Client: The target is an aminoglycoside phosphotransferase from a Flavobacteriales bacterium: MNKPQTLRSLIDAWFRKQGFRQLRFKGPTERITTHHMDHTLVYKLHNRPDHDTFYKEATGGSLIVFEVSTQDGAVRYDGYCPLLLFGIWERKLSFKADAGKLAPYRKEGFEMEQQFLALLERHSSGQT

The starting nanobody, numbered sequentially along its chain, is: QVKLQQSGGGLVQPGGSLRLSCAASESLTLNKVMGWYRQAPGNQRELVATINSIGFTKYADSVKGRFTISRDNAKNTVYLQMNNLEPGDTAVYYCNLKKYKPDGDSYDYWGQGTQVTVSS

This is the structural model for those sequences.
Amino acid sequence: MNKPQTLRSLIDAWFRKQGFRQLRFKGPTERITTHHMDHTLVYKLHNRPDHDTFYKEATGGSLIVFEVSTQDGAVRYDGYCPLLLFGIWERKLSFKADAGKLAPYRKEGFEMEQQFLALLERHSSGQT
Amino acid sequence: QVKLQQSGGGLVQPGGSLRLSCAASESLTLNKVMGWYRQAPGNQRELVATINSIGFTKYADSVKGRFTISRDNAKNTVYLQMNNLEPGDTAVYYCNLKKYKPDGDSYDYWGQGTQVTVSS
Repeated sequence: MNKPQTLRSLIDAWFRKQGFRQLRFKGPTERITTHHMDHTLVYKLHNRPDHDTFYKEATGGSLIVFEVSTQDGAVRYDGYCPLLLFGIWERKLSFKADAGKLAPYRKEGFEMEQQFLALLERHSSGQT
Repeated sequence: QVKLQQSGGGLVQPGGSLRLSCAASESLTLNKVMGWYRQAPGNQRELVATINSIGFTKYADSVKGRFTISRDNAKNTVYLQMNNLEPGDTAVYYCNLKKYKPDGDSYDYWGQGTQVTVSS
């Protein structure tokens, strides 16, 4: 009886349907390259224990990232747009809206998060 | 903000059965897990059983085959059917709902607790 794998497969399918890729870590970090105009952008993401990492390119060569765990039998996640800080600091910009302004990529992340929250809030109809 | 109202419990002889209920003020969704924990005097609170929104269950080894967790989604209620009770099952039983926030933190909500006593 392996409940996390079934819940994980539901989450994997949802992100794939939304155009996300799953990042496969070979070590403690992995790099993702995007392009905007004539610039190449490089992001470094950290392997987070007990989480799967899903990412999608957004406006301006930015990334929308979800780190998702189903290990506890429920979905736990963190959603963010990573900052391009190489070698010193790695910062997360949450999807949270600021009054009166959002960069297009943060708005894209916020809207995706709302769709994911709608998935998470669906009621189960089954009994055991 | 989540409220958990427990019912059931009591005194029973070894080999007896009891059924615990826990009514929640919120539906069991993908970001939530409900379950039962128990605490005997002098011990840490320990997991007994959990159930998630898609119906998957987990049990502590000490209760496997004797206890069954189930739910009624229409009533937002989770049940623990306890069969073949042993003196070692004597404890205060707590209903729990764990709810994950969008930022990855979690809340634990606890019922008021109900005493189960298995004594000859």

Consultant: All structures and changes in binding discussed here are computed, and none is confirmed by measurement.

Client: What does L30D do in the binder's CDR1?

Consultant: The design is far less likely to bind, by the model. L30 rests against target L119 and L120 and forms backbone hydrogen bonds with target V75 and L120. With aspartate, no reliable pose emerges, probably because burying a charge among leucines is costly.

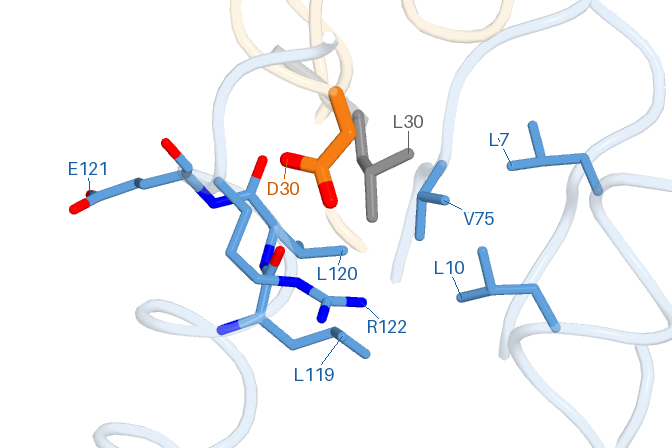
L30D overlaid on the earlier pose near target V75, L119 and L120, with the old side chain gray, the new one orange and target residues blue. Only one of the repeated predictions is pictured each time, with dashes for its possible hydrogen bonds; the text goes by what most predictions agree on, which may be fewer bonds.

Client: And D103G, in CDR3?

Consultant: It ranks higher and becomes the template. D103 only grazes target Y77 and D78, whereas glycine makes a backbone hydrogen bond with Y77. Removing a negative charge near D78 and freeing the backbone may both help. The gain comes despite binder S53 losing its bond to target S124 and binder P102 leaving target L117.

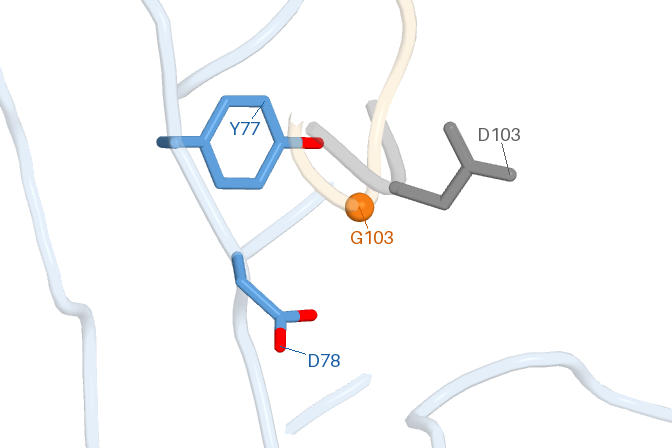
D103G beside target Y77 and D78.

Client: How does S53D fare in CDR2?

Consultant: Predicted binding is much weaker. In this template, serine just brushes target H123 and S124, and aspartate leaves the model without a dependable pose. Such light contacts explain little, though the charge may be unwelcome.

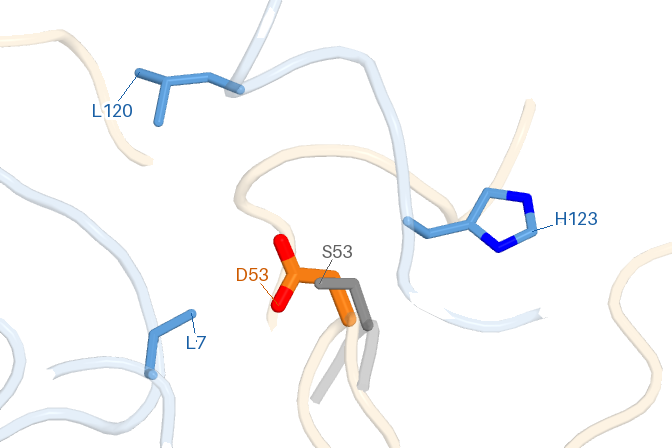
S53D overlaid on the earlier pose near target L7, L120 and H123.

Client: What about Y100H in CDR3?

Consultant: The modelled interaction gets stronger, so H100 joins G103 in the template. Like tyrosine, histidine hydrogen-bonds to target D72 and lies against D72, A74, V75 and R76. Binder P102 also regains target L117. Perhaps the smaller ring lets the loop settle, but the unchanged contacts at position 100 leave the cause open.

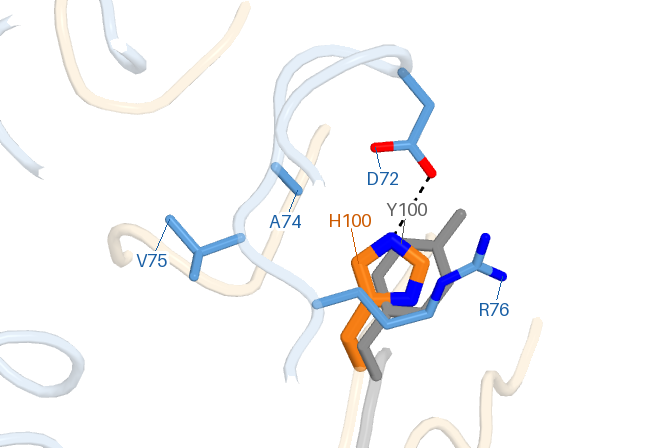
Y100H with target D72, A74, V75 and R76.

Client: What happens with V33Y in CDR1?

Consultant: It ranks far lower. Valine sits against target A74, while the tyrosine design has no convincing placement. I infer that this spot lacks room for a large ring.

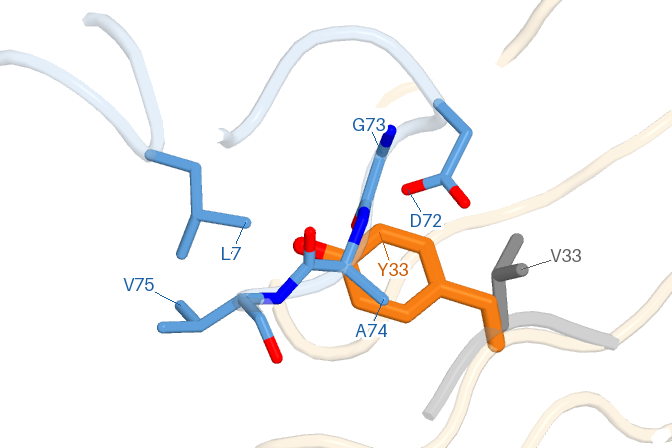
V33Y overlaid on the earlier pose near target G73, A74 and V75.

Client: And K98A in CDR3?

Consultant: That design is predicted to bind more weakly. Lysine makes only glancing contact with target D72, and alanine keeps no consistent contact. The positive charge may attract that aspartate even without a stable salt bridge.

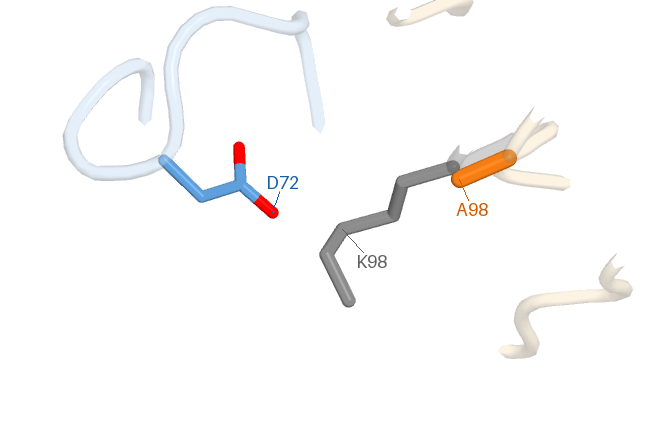
K98A near target D72.

Client: What if position 103 changes again, with G103I?

Consultant: The modelled interaction gets much weaker. Glycine's backbone bond to target Y77 disappears, isoleucine merely skims Y77 and D78, and the binder shifts. Aspartate also lacks this bond, suggesting that a side chain here hinders the backbone's approach.

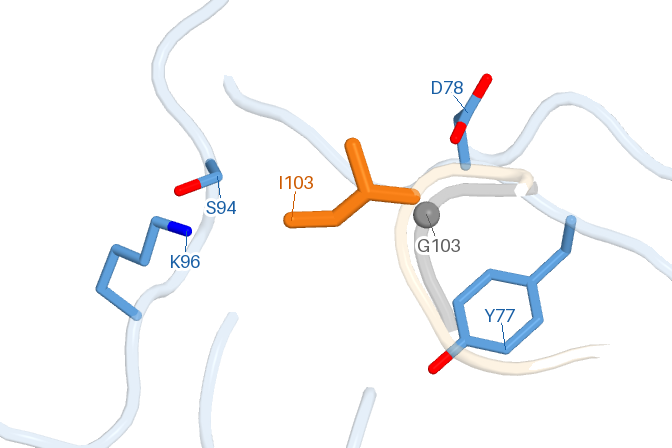
G103I with target Y77, D78, S94 and K96.

Client: How about F56E in CDR2?

Consultant: It is predicted to bind much more tightly, and the template now carries F56E/Y100H/D103G. Phenylalanine leans on target Q5 and T6. Glutamate keeps the T6 contact and hydrogen-bonds to the backbone of target L7. A polar side chain plausibly suits this polar edge better than a hydrophobic ring.

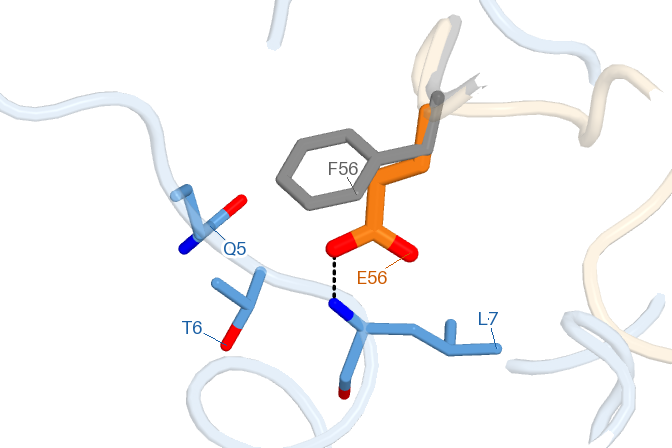
F56E beside target Q5, T6 and L7.

Client: What does L28T do in CDR1?

Consultant: By the model, binding becomes far less likely. Leucine scarcely reaches target S124, yet with threonine no trustworthy pose appears. The contacts do not explain this; L28 may support the shape of its own loop.

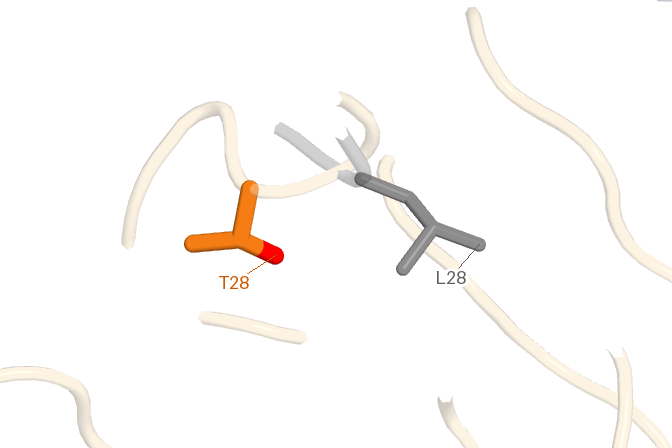
L28T overlaid on the earlier pose, with no target residue close enough to draw.

Client: And S106W in CDR3?

Consultant: It ranks much lower. Serine hardly meets target R76, while tryptophan spreads over target D72, A74 and R76. Binder H100 gains a bond to the target's Y77 backbone but loses its D72 bond and A74 contact, and binder G103 loses its Y77 bond. The ring seems to compete for surface that H100 already uses.

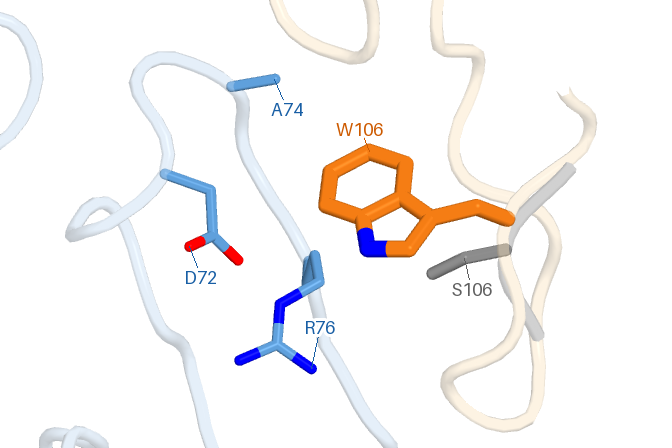
S106W with target D72, A74 and R76.

Client: What about S53Y?

Consultant: Predicted binding is about the same, so the template keeps serine. In the current template, the S53 backbone again bonds to target S124. Tyrosine trades that for contact with target H123. Since this ring fits, size alone is unlikely to explain the aspartate result.

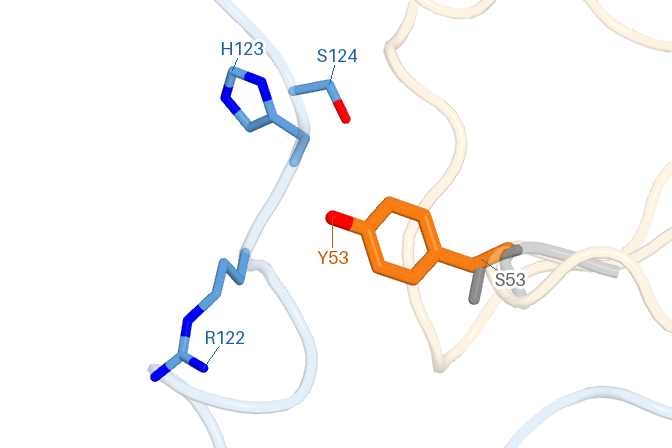
S53Y beside target R122, H123 and S124.

Client: How does N52F do in CDR2?

Consultant: The modelled interaction weakens. Asparagine hydrogen-bonds to the backbone of target G73, whereas phenylalanine lies against target D72 and G73. Binder S53 picks up a backbone bond to G73, and binder T29 and L30 gain contacts with target L120 and L7, respectively. However, binder E56 loses target T6 and L7, and binder P102 loses target L117. The added packing apparently fails to offset those losses.

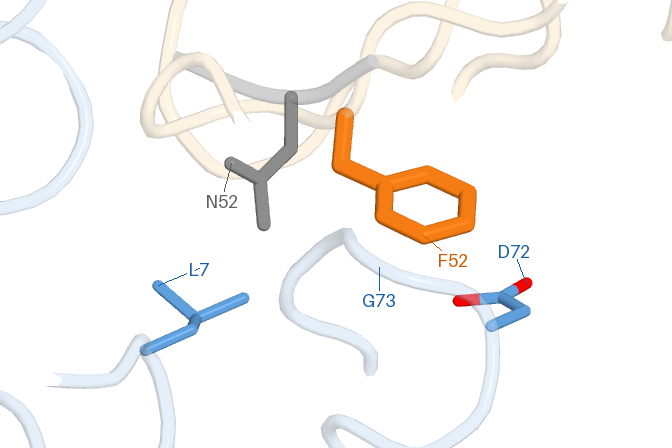
N52F with target L7, D72 and G73.

Client: And E56S?

Consultant: It ranks about level, and E56 stays. Serine gives up both the contact with target T6 and the bond to target L7, with nothing lasting in their place. This suggests that the F56E gain owes more to removing phenylalanine than to glutamate's hydrogen bond.

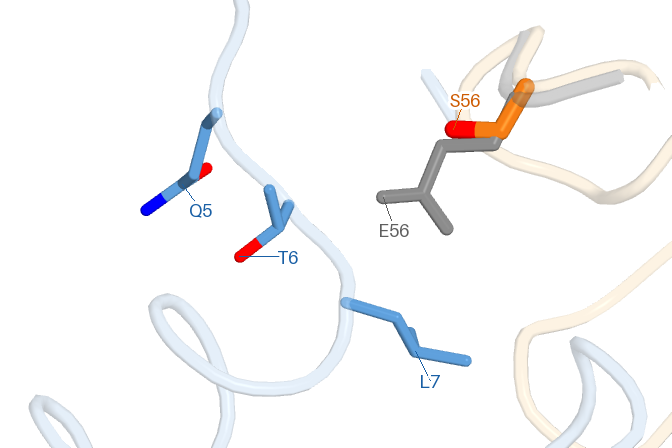
E56S near target Q5, T6 and L7.

Client: What happens with L30I?

Consultant: The design is less likely to bind, by the model. Isoleucine touches target L7, V75, L120 and H123 and keeps the backbone bond to V75, but loses leucine's L119 contact and backbone bond to L120. Shape appears to matter along with hydrophobicity, as isoleucine branches closer to the backbone.

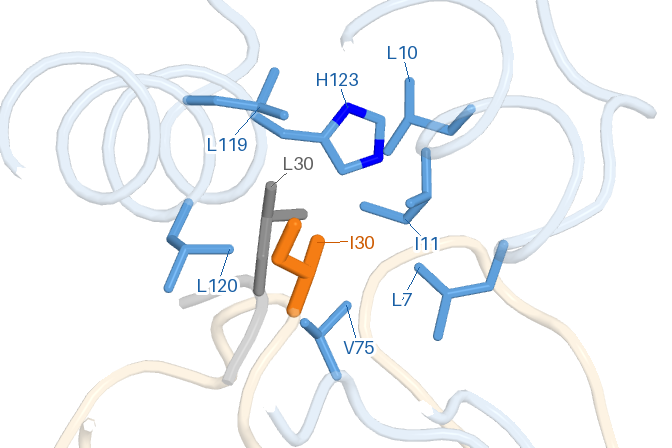
L30I among target L7, V75, L119, L120 and H123.

Client: What about L28G?

Consultant: Predicted binding is far weaker. Leucine's faint contact with target S124 goes, the binder moves, and binder G104 loses its backbone bond to target R76. Together with the threonine result, this hints that L28 helps hold the binder in its binding shape.

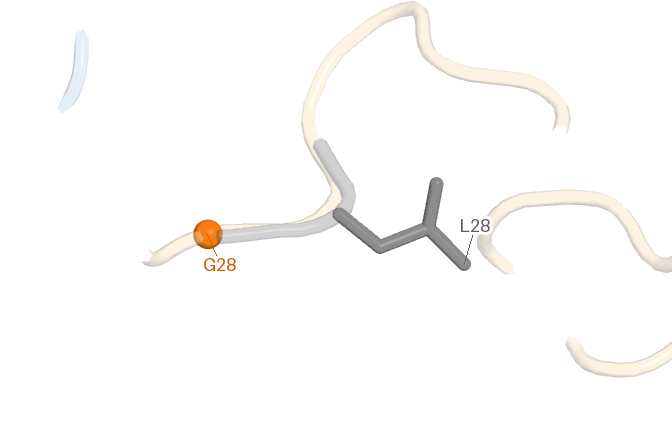
L28G, with the old binder overlaid on the new pose and no target residue close enough to draw.

Client: And G104D in CDR3?

Consultant: The modelled interaction is essentially unchanged, so glycine stays. Its backbone bonds to target R76 and Y77. Aspartate keeps the Y77 bond, rests against R76, forms salt bridges with target R48 and R76, and hydrogen-bonds to target H51. The cost of shedding water and losing glycine's backbone bond to R76 may cancel those additions.

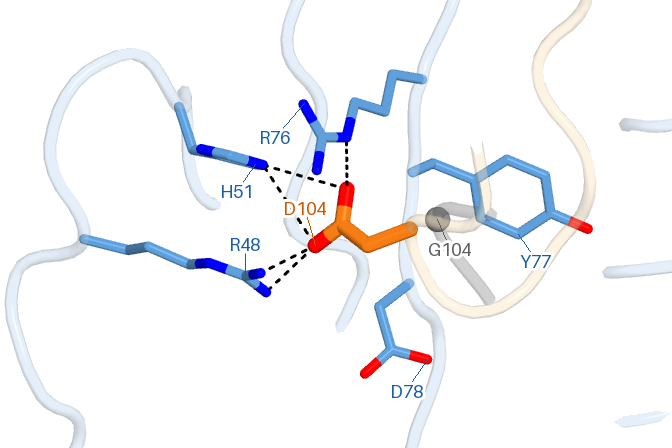
G104D with target R48, H51, R76 and Y77.

Client: Which design comes out best overall?

Consultant: The one with F56E/Y100H/D103G, which ranks far above the start and has a confidently predicted interface: QVKLQQSGGGLVQPGGSLRLSCAASESLTLNKVMGWYRQAPGNQRELVATINSIGETKYADSVKGRFTISRDNAKNTVYLQMNNLEPGDTAVYYCNLKKHKPGGDSYDYWGQGTQVTVSS

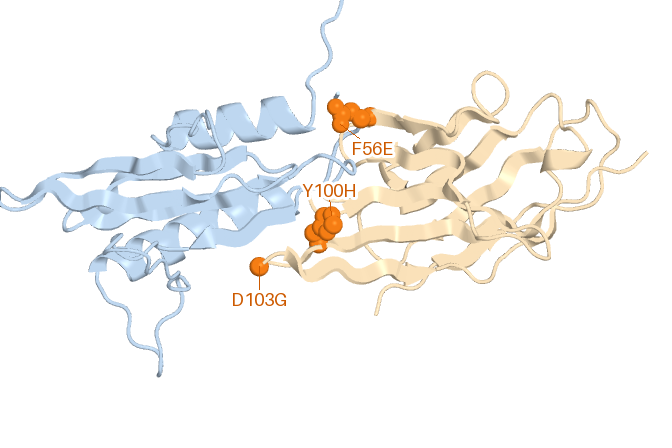
The final complex, with the target pale blue, the binder pale orange and the mutated side chains as orange spheres.

Client: What does this target want from a binder?

Consultant: The predictions favor leucine at binder position 30, against target L119 and L120, with binder I54 covering target T6 and L7. Along target D72 to Y77, they favor a close fit: compact V33, hydrogen-bonding N52 and H100, positively charged K98, and glycine at 103 to let the backbones pair. Binder P102 adds packing against target Y77 and L117.

Position 56 does best with a polar side chain, glutamate or serine, while 53 accepts serine or tyrosine and 104 accepts glycine or aspartate. L28 is worth keeping despite its minimal contact.

The predictions disfavor aspartate at 30 or 53, isoleucine at 30 or 103, and large rings at 33, 52, 56 or 106. Extra contacts are no guarantee of tighter predicted binding, especially when they displace existing hydrogen bonds.